# Substitutions in an antibody Fv against a Neisseriaceae HMA domain

The target is an HMA domain-containing protein from Neisseriaceae: MSQSKMTITGLSNKADADKVAENTASVVGVKFVNVNYEQGFAIITHGDDFDAEAFKAAVNNLGFTAA

The starting Fv, with heavy (H:) and light (L:) chains each numbered sequentially: VH: QVQLVESGGGLIQPGGSLRLSCAASGFEFSKYFMSWVRQAPGKGLEWVSVIYVDGDTYYADSVKGRFTISRDNSKNTLYLQMNSLRAEDTAVYYCARAYPGGLGFRYWGQGTLVTVSS VL: QSALTQPPSASGSPGQSVTISCTGTSSDDDELEFISWYQQHPGKAPKLMIYENDERPSGVPDRFSGSKSGNTASLTVSGLQAEDEADYYCSSVKVLEMKVVFGGGTKLTVL

Computed backbone of the complex, before any changes:
Amino acid sequence: MSQSKMTITGLSNKADADKVAENTASVVGVKFVNVNYEQGFAIITHGDDFDAEAFKAAVNNLGFTAA
Amino acid sequence: QVQLVESGGGLIQPGGSLRLSCAASGFEFSKYFMSWVRQAPGKGLEWVSVIYVDGDTYYADSVKGRFTISRDNSKNTLYLQMNSLRAEDTAVYYCARAYPGGLGFRYWGQGTLVTVSS
Amino acid sequence: QSALTQPPSASGSPGQSVTISCTGTSSDDDELEFISWYQQHPGKAPKLMIYENDERPSGVPDRFSGSKSGNTASLTVSGLQAEDEADYYCSSVKVLEMKVVFGGGTKLTVL
């Protein structure tokens, strides 16, 4: 089990953070998503099969920007 | 609107098996982590198991090797197969959906009672 | 084992505040992560009151508040009302172990 950190821009409030967590939890390999909207990042707890590009795409589809 | 309805509880002898079901409605079932949480009569809450969207499963040590969590997304149904039942498995079993990010349980069923007794 | 410790009971009079503690076992690496609090009335399913240490779900009154300092989390119920009489459970997630733990519960009595 590993953790990755991703920068996410465009988050304004807790509702945005919860939206990201809810809509990225179904990405392959994701087990836990902790989103900090105040500092603009997510910590993802995931397995070895984590699809980081699918995660970024899910965030981008919500109107935020993942790096 | 979110509803979780457990069924399949009953009286069983030690060593027996039961399968619990949880019918889900009011949300896109296939996109959520699902858990079982149990509560022995007069006691506290105990997490039992979780199934992730990718099908990975995790168990409390007290049930590992005896219980199997599963889901059928086409039927919006969560299952718990309980084998080699013991008296200490006697509890109300709740089906629960995790809050965003997999933390906390915002939606709960009303539970189904499993009694393991001679 | 790594149970969360809660006082078995707490009490207060209507209009007062009560704080219920939730303490992890002694390890510094067991600092409480992503604490949730649940209210349970007799015969009912638990209801989520606090998630992620101090966030309230929609529909939970703001007189319920959560906090965390080190290895101790707290639920504060202010402006106590008769309907607050219930059992309260804390919960933590061991994220790298994929395990959820609950405290033993606190019976809150409104005098």
């Amino acid at each position: 089990m590993s953790q990755s950190k991703m920068t996410i821009t465009g988050l304004s409030n807790k509702a945005d953070a919860d939206k990201v967590a809810e809509n990225t939890a179904s990405v392959v390999g994701v087990k836990f998503v902790n989103v900090n909207y105040e500092q603009g990042f997510a910590i993802i707890t995931h397995g070895d099969d984590f699809d980081a590009e699918a995660f970024k795409a899910a965030v981008n589809n919500l109107g935020f920007t993942a790096a | 609107q979110v509803q979780l309805v457990e069924s399949g509880g009953g009286l069983i002898q030690p060593g027996g098996s039961l399968r619990l079901s949880c019918a889900a409605s009011g949300f896109e079932f296939s996109k959520y982590f699902m858990s079982w949480v149990r509560q022995a009569p007069g006691k506290g809450l105990e997490w039992v198991s979780v199934i992730y969207v990718d099908g990975d499963t995790y168990y409390a040590d007290s049930v590992k090797g005896r219980f199997t969590i599963s889901r059928d997304n086409s039927k919006n149904t969560l299952y718990l197969q309980m084998n080699s039942l013991r008296a200490e498995d006697t509890a109300v079993y709740y089906c629960a959906r995790a809050y965003p990010g997999g933390l906390g349980f915002r939606y709960w069923g009303q539970g189904t009672l499993v009694t393991v007794s001679s | 084992q790594s149970a969360l410790t809660q006082p078995p009971s707490a009490s207060g009079s209507p209009g007062q505040s009560v704080t219920i503690s939730c303490t992890g076992t002694s390890s510094d690496d067991d600092e409480l992560e992503f604490i949730s609090w649940y209210q349970q009335h007799p015969g009912k399913a638990p209801k989520l009151m606090i998630y992620e240490n101090d966030e309230r779900p929609s529909g939970v009154p703001d007189r319920f508040s959560g906090s965390k300092s080190g290895n101790t989390a707290s639920l504060t119920v202010s402006g106590l009302q008769a309907e607050d009489e219930a059992d309260y459970y804390c919960s933590s997630v061991k994220v790298l172990e994929m395990k959820v733990v609950f405290g033993g519960g606190t019976k809150l009595t409104v005098l």

All structures and binding effects described here are computed, not measured.

## H:p.Gly101Glu, H:p.Leu103Ser and L:p.Phe34Leu

With these three substitutions, predicted binding is much weaker than for the starting design, our first reference. Originally, H:Leu103 and L:Phe34 both rest against the target's Phe32, while H:Gly101 grazes Ala21, Phe32 and Val33 (residues without a prefix are always the target's). The variant has no reliable pose to inspect. Shrinking two hydrophobic side chains and adding a charge nearby could plausibly spoil this patch.

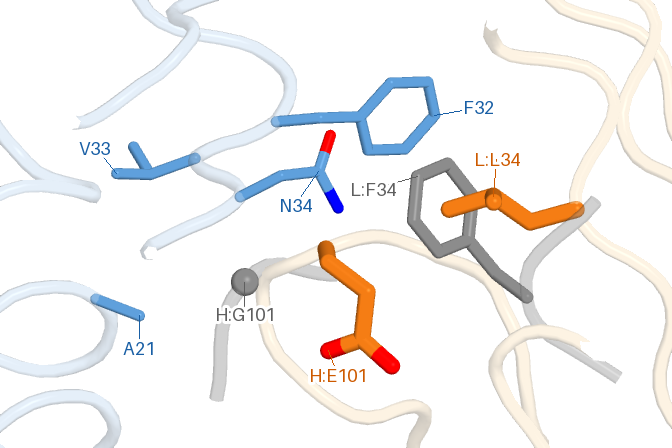
H:p.Gly101Glu and L:p.Phe34Leu near Ala21, Phe32, Val33 and Asn34, with old side chains gray, new ones orange and target residues blue. These views use one predicted model apiece and draw its polar contacts as dashes; only those that persist from model to model count as bonds in the text.

## H:p.Tyr32Leu, H:p.Phe33Tyr and L:p.Leu96Tyr

This variant's predicted binding is weaker. H:Tyr32 in CDR-H1 hydrogen-bonds to Glu22 and lies against it, whereas leucine, lacking a polar group, only brushes it. The ring at H:33 trades Ala25 and Lys31 for Phe32, and L:96 gives up Gln3 for a faint touch on Met1. Any of these shifts could contribute.

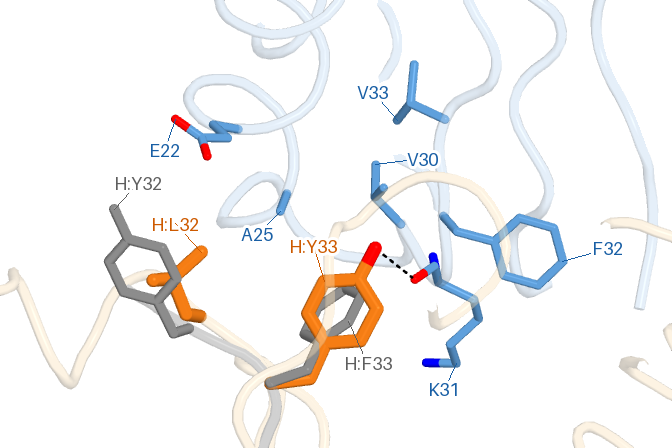
H:p.Phe33Tyr and H:p.Tyr32Leu with Glu22, Ala25 and the stretch from Val30 to Val33.

## L:p.Tyr51Arg, L:p.Val95Leu and L:p.Leu96Thr

Predicted binding is essentially unchanged, so the reference stays. The framework residue L:Tyr51 packs against Lys14 and hydrogen-bonds to Asp18; arginine loses both interactions and puts a positive charge near Lys14. In CDR-L3, L:Leu95 keeps Phe32 but not Thr45, and L:Thr96 lets go of Gln3.

The heavy chain may compensate. H:Lys31 gains a hydrogen bond to Asn23, and H:Phe33 and H:Tyr52 now meet Phe32, although H:Phe33 leaves Ala25 and Lys31.

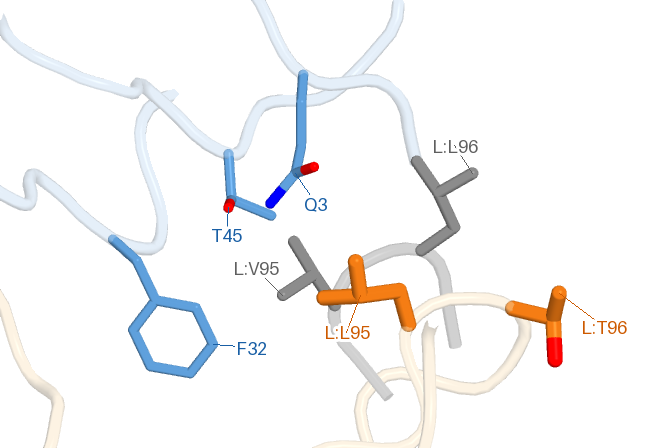
L:p.Val95Leu and L:p.Leu96Thr near Gln3, Phe32 and Thr45, with the old binder superimposed on the new pose.

## H:p.Tyr52Asp

This single substitution makes predicted binding much weaker. H:Tyr52 in CDR-H2 lies against Lys31, and aspartate replaces that packing with a salt bridge. Elsewhere, H:Tyr58 reaches Met1, but H:Phe33 loses Ala25 and L:Tyr51 loses its hydrogen bond to Asp18.

Lys31 already pairs with H:Asp54 and H:Asp56. A third carboxylate probably adds little, while costing a ring that suits the lysine's long hydrocarbon stem.

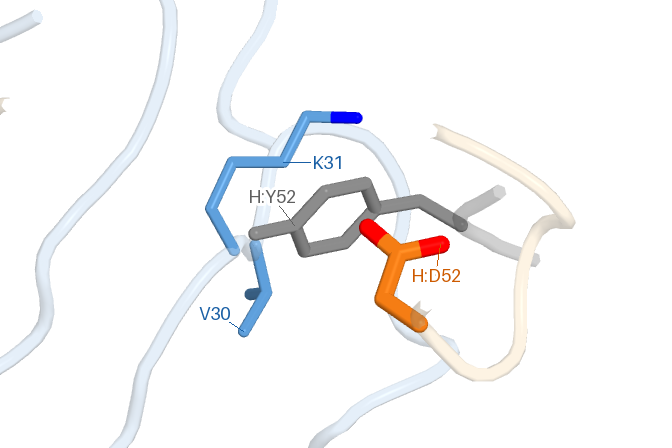
H:p.Tyr52Asp beside Val30 and Lys31.

## H:p.Phe33Leu, H:p.Asp54Glu and L:p.Tyr51Leu

Here predicted binding is far weaker, and no dependable pose emerges. In the reference, H:Phe33 covers Ala25 and Lys31, H:Asp54 pairs with Lys31, and L:Tyr51 engages Lys14 and Asp18. Glutamate keeps the charge but lengthens the side chain, and the leucines remove two aromatic rings. Their separate effects cannot be untangled.

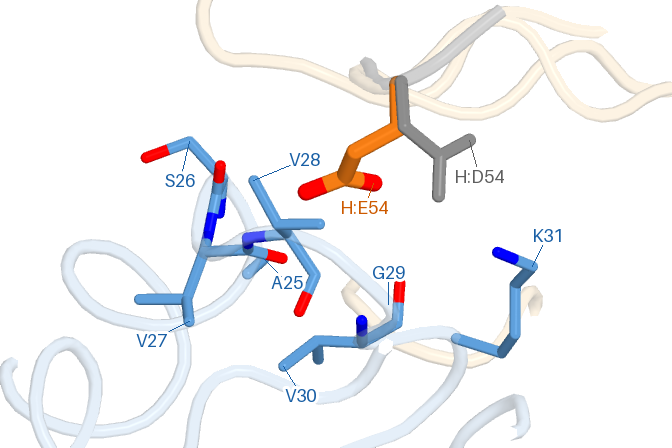
H:p.Asp54Glu beside Ala25 through Lys31, with the variant superimposed on the earlier design's pose.

## H:p.Val53Ile, H:p.Asp56Glu and H:p.Tyr99Ser

Together, these give weaker predicted binding. Isoleucine at H:53 keeps Ser26 and adds Ala25, just as H:Phe33 loses Ala25, so the two may compete for space. H:Glu56 preserves the salt bridge to Lys31 without the packing that aspartate provides. Serine at H:99 drops the tyrosine's light contact with Asp18.

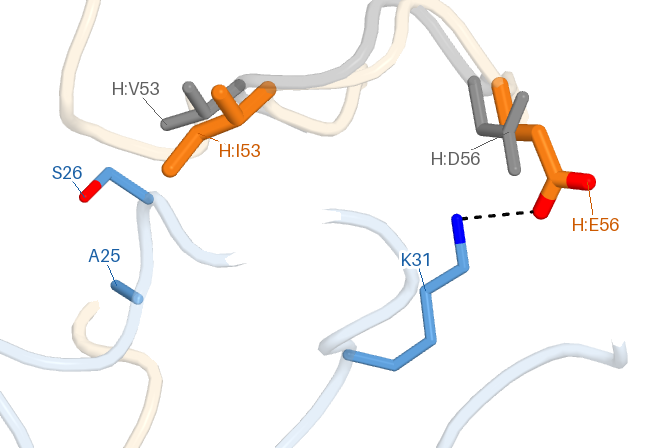
H:p.Val53Ile and H:p.Asp56Glu with Ala25, Ser26 and Lys31.

## H:p.Tyr52Leu, H:p.Gly101Val and L:p.Leu96Ile

The variant is predicted to bind much more weakly. Its pose is too uncertain to show what becomes of the contacts from H:52 to Lys31 and from L:96 to Gln3. Losing the H:Tyr52 ring may hurt again. H:Gly101 also sits close to the target, where a branched valine might not fit.

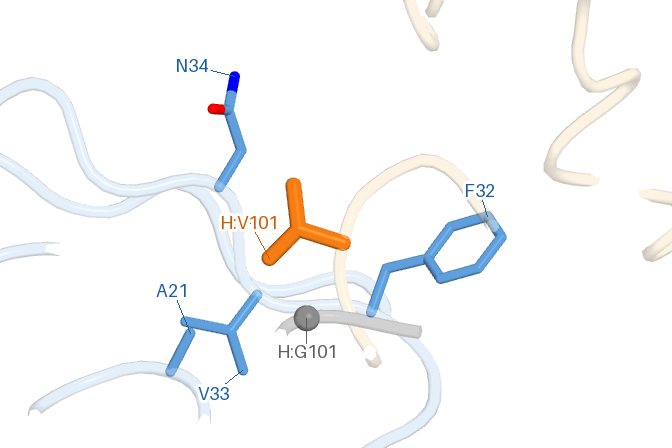
H:p.Gly101Val near Ala21, Phe32, Val33 and Asn34.

## H:p.Phe33Trp

Predicted binding becomes much stronger, and this variant is the new reference. Phenylalanine packs against Ala25 and Lys31. Tryptophan keeps both, extends over Val30 and Phe32, and hydrogen-bonds to the backbone of Ala25. Two more hydrogen bonds to the target's backbone appear, from H:Tyr52 to Lys31 and from H:Asp54 to Gly29.

The indole offers a broader surface and an NH donor that phenylalanine lacks. It seems both to fill this site and to settle CDR-H2 against the target.

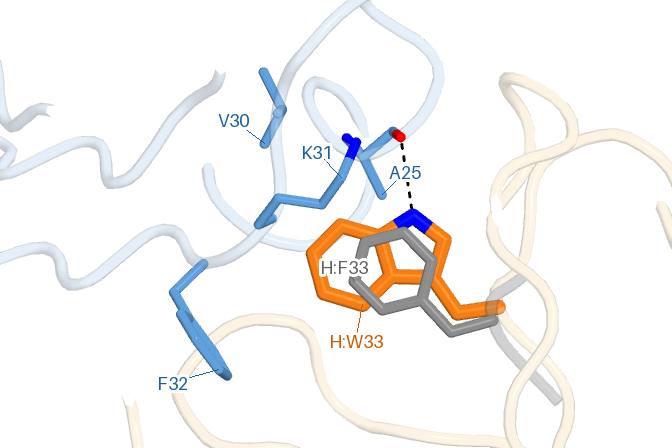
H:p.Phe33Trp among Ala25, Val30, Lys31 and Phe32.

## H:p.Asp54Ser, H:p.Tyr58His and L:p.Tyr51Trp

Against the new reference, predicted binding is much weaker. None of the three replacements holds a stable contact with the target. Gone are the bonds from H:Asp54 to Gly29 and Lys31, the packing of H:Tyr58 on Lys31, and the hold of L:Tyr51 on Lys14 and Asp18. A new hydrogen bond from H:Tyr99 to Lys14 apparently cannot make up for them.

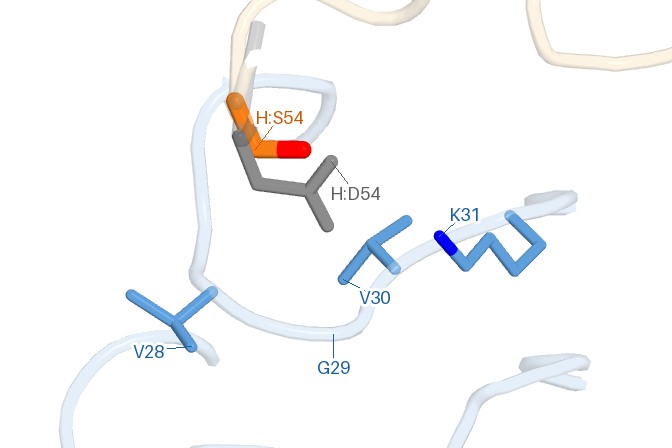
H:p.Asp54Ser with Val28, Gly29, Val30 and Lys31.

## H:p.Trp33Tyr, H:p.Gly102Val and L:p.Glu55Asp

This combination leaves predicted binding far weaker. H:Tyr33 still meets Ala25 and Lys31 but no longer covers Val30 and Phe32, and its backbone hydrogen bond goes to Lys31 instead of Ala25. The backbone bonds from H:Tyr52 and H:Asp54 vanish too.

H:Val102 only skims Phe32, Val33 and Asn34, while L:Asp55 adds a salt bridge to Lys14. Losing the indole is the likeliest cause, though it is not tested alone here.

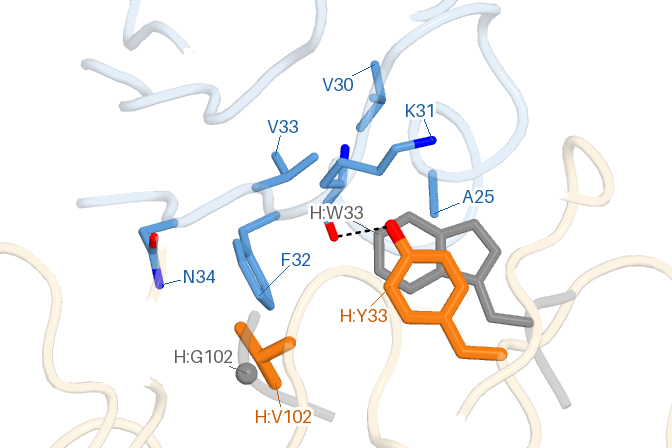
H:p.Trp33Tyr and H:p.Gly102Val with Ala25 and the stretch from Val30 to Asn34.

## H:p.Asp54Phe, H:p.Tyr58Glu and L:p.Tyr51Asp

Much weaker predicted binding follows, with no trustworthy pose. Phenylalanine cannot reproduce the polar bonds of H:Asp54 to Gly29 and Lys31. The two new acids replace rings that lie against Lys31 and Lys14, and the one at L:51 could also repel Asp18.

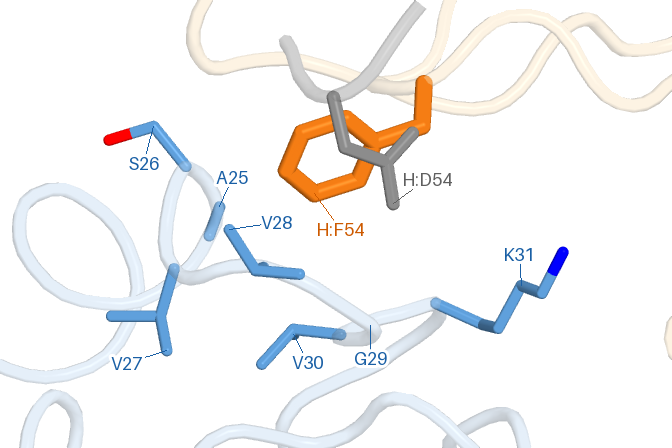
H:p.Asp54Phe alongside Ala25 through Lys31.

## H:p.Lys31Arg, H:p.Tyr32Lys and H:p.Val53Thr

Predicted binding is stronger, and all three substitutions carry forward into the reference. Before the change, H:Lys31 and H:Tyr32 make only glancing contact with the helix bearing Glu22. Now H:Arg31 hydrogen-bonds to Ser26 and the backbone of Asn23, and H:Lys32 forms a salt bridge with Glu22. H:Thr53 packs against Ser26 as valine did.

Long, positively charged side chains seem suited to this polar, acidic patch, although no one substitution can take the credit.

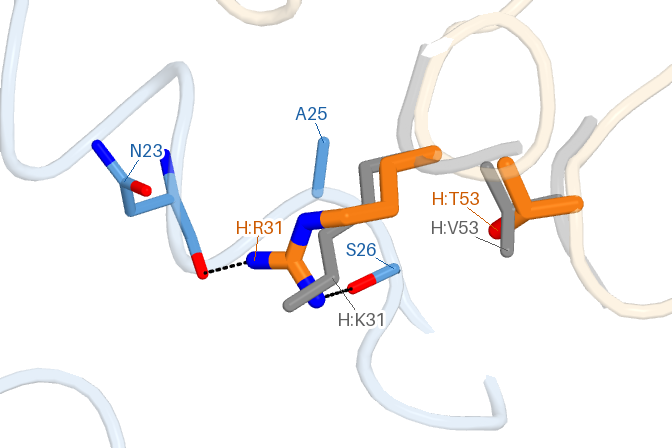
H:p.Lys31Arg and H:p.Val53Thr near Asn23, Ala25 and Ser26.

## H:p.Ala98Asn, H:p.Gly102Ala and L:p.Met98Ile

These substitutions yield stronger predicted binding and join the reference. H:Ala102 sets its methyl group against Phe32, which glycine hardly reaches, and neighboring H:Gly101 gains a backbone-to-backbone hydrogen bond with Val33. L:Ile98 keeps Met1 and Lys31 but releases Phe32, while H:Tyr58 picks up Met1. Neither residue at H:98 has a lasting target contact.

There are costs: H:Arg31 loses its bond to Asn23, H:Tyr99 stops packing on Asp18 and Ala21, and H:Asp56 nears the like-charged Asp49. A closer fit of CDR-H3 along the target's strand may outweigh them.

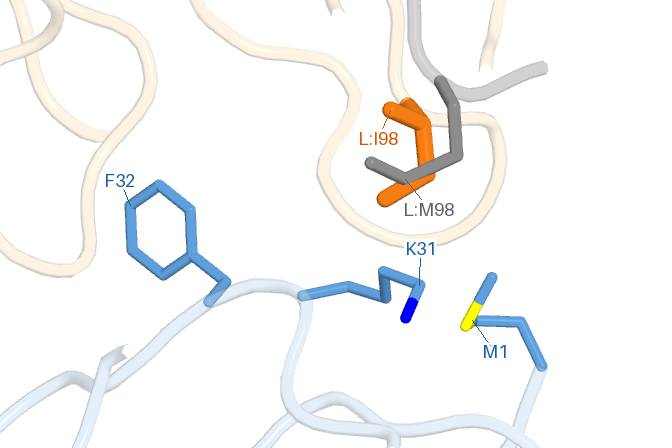
L:p.Met98Ile with Met1, Lys31 and Phe32.

## H:p.Tyr58Phe, L:p.Asp54Ser and L:p.Lys94Asp

Predicted binding stays about the same, and the reference is retained. H:Phe58 lies against Met1 and Lys31 just as tyrosine does, suggesting that the hydroxyl is dispensable. Neither light-chain position makes steady contact before or after. Small shifts elsewhere, including L:Leu96 reaching Met1, bring no net gain.

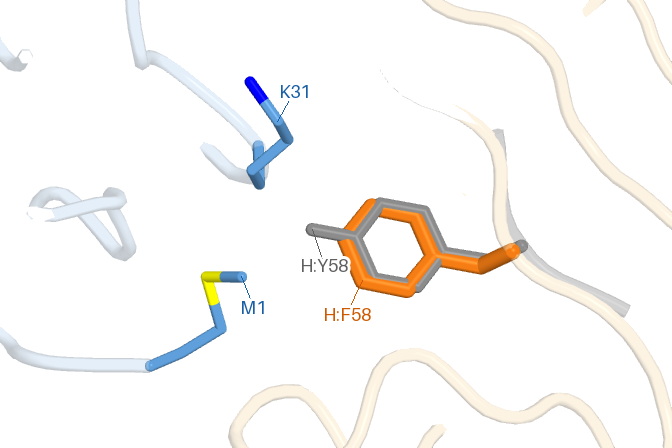
H:p.Tyr58Phe beside Met1 and Lys31.

## H:p.Tyr52Asp, H:p.Asp54Trp and H:p.Tyr99His

For this variant, predicted binding is much weaker and the pose is unresolved. The substitutions remove side chains that hydrogen-bond to Lys31, Gly29 and Asp18, respectively, as well as one salt bridge to Lys31. H:p.Tyr52Asp was already costly alone in the starting design, and a bulky tryptophan at H:54 may add to the damage.

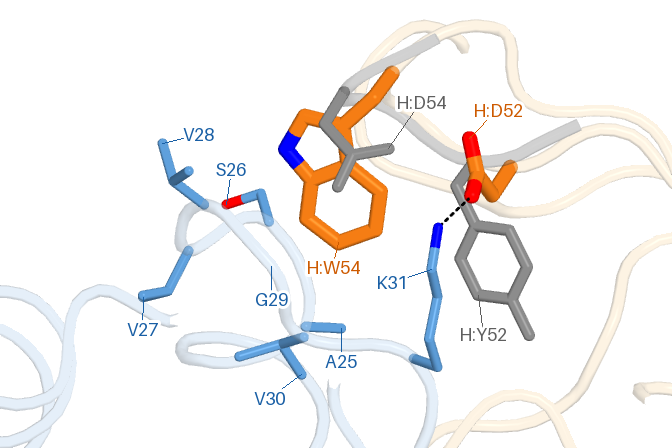
H:p.Asp54Trp and H:p.Tyr52Asp alongside Ala25 through Lys31.

## H:p.Tyr52His, H:p.Tyr58Phe and H:p.Pro100Ala

The result is weaker predicted binding. H:His52 keeps both the packing and the backbone hydrogen bond at Lys31, and H:Phe58 keeps its partners. H:Ala100 touches Asp18, whereas proline rests on Glu22. The contacts do not clearly explain the decline. Since H:p.Tyr58Phe appeared in a neutral variant, the smaller ring at H:52 or a looser CDR-H3 without proline is the more likely cause.

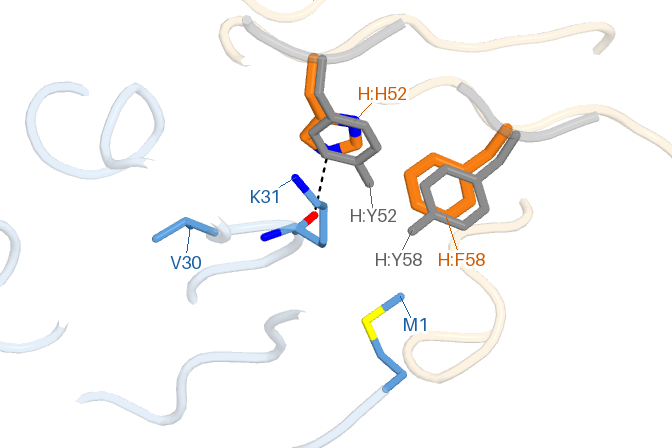
H:p.Tyr52His and H:p.Tyr58Phe with Met1, Val30 and Lys31.

## The final design

The best design combines H:p.Lys31Arg, H:p.Tyr32Lys, H:p.Phe33Trp, H:p.Val53Thr, H:p.Ala98Asn, H:p.Gly102Ala and L:p.Met98Ile. Its predicted binding is much stronger than at the start, and its interface is modelled with confidence.

Its sequence: VH: QVQLVESGGGLIQPGGSLRLSCAASGFEFSRKWMSWVRQAPGKGLEWVSVIYTDGDTYYADSVKGRFTISRDNSKNTLYLQMNSLRAEDTAVYYCARNYPGALGFRYWGQGTLVTVSS VL: QSALTQPPSASGSPGQSVTISCTGTSSDDDELEFISWYQQHPGKAPKLMIYENDERPSGVPDRFSGSKSGNTASLTVSGLQAEDEADYYCSSVKVLEIKVVFGGGTKLTVL

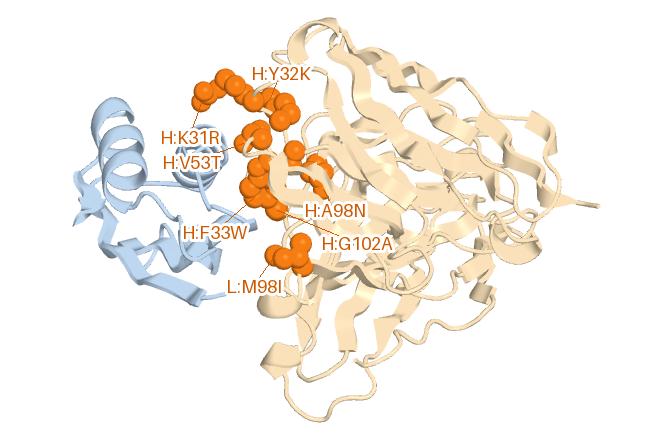
The final complex, with the target pale blue, the binder pale orange and side chains that differ from the start as orange spheres.

## What this target wants from a binder

The predictions center on the strand containing Lys31 and Phe32. Most clearly, they favor tryptophan at H:33, spanning Ala25 and Val30 to Phe32 while bonding to the backbone. Around Lys31 they favor tyrosine at H:52, aspartates at H:54 and H:56, and tyrosine or phenylalanine at H:58.

Other preferences rest on grouped substitutions and are less certain. The models favor arginine at H:31 and lysine at H:32, facing Ser26 and Glu22. In CDR-H3 they favor proline at H:100, glycine at H:101 and a small alanine at H:102, with hydrophobic H:Leu103 and L:Phe34 against Phe32. L:Tyr51 suits Lys14 and Asp18, though one variant tolerates arginine there.

The predictions argue against trading the H:52 ring for an acid, shrinking H:Trp33, replacing H:Asp54 or putting larger side chains at H:101. An extra salt bridge is not expected to help if it costs the close packing and backbone hydrogen bonds along this strand.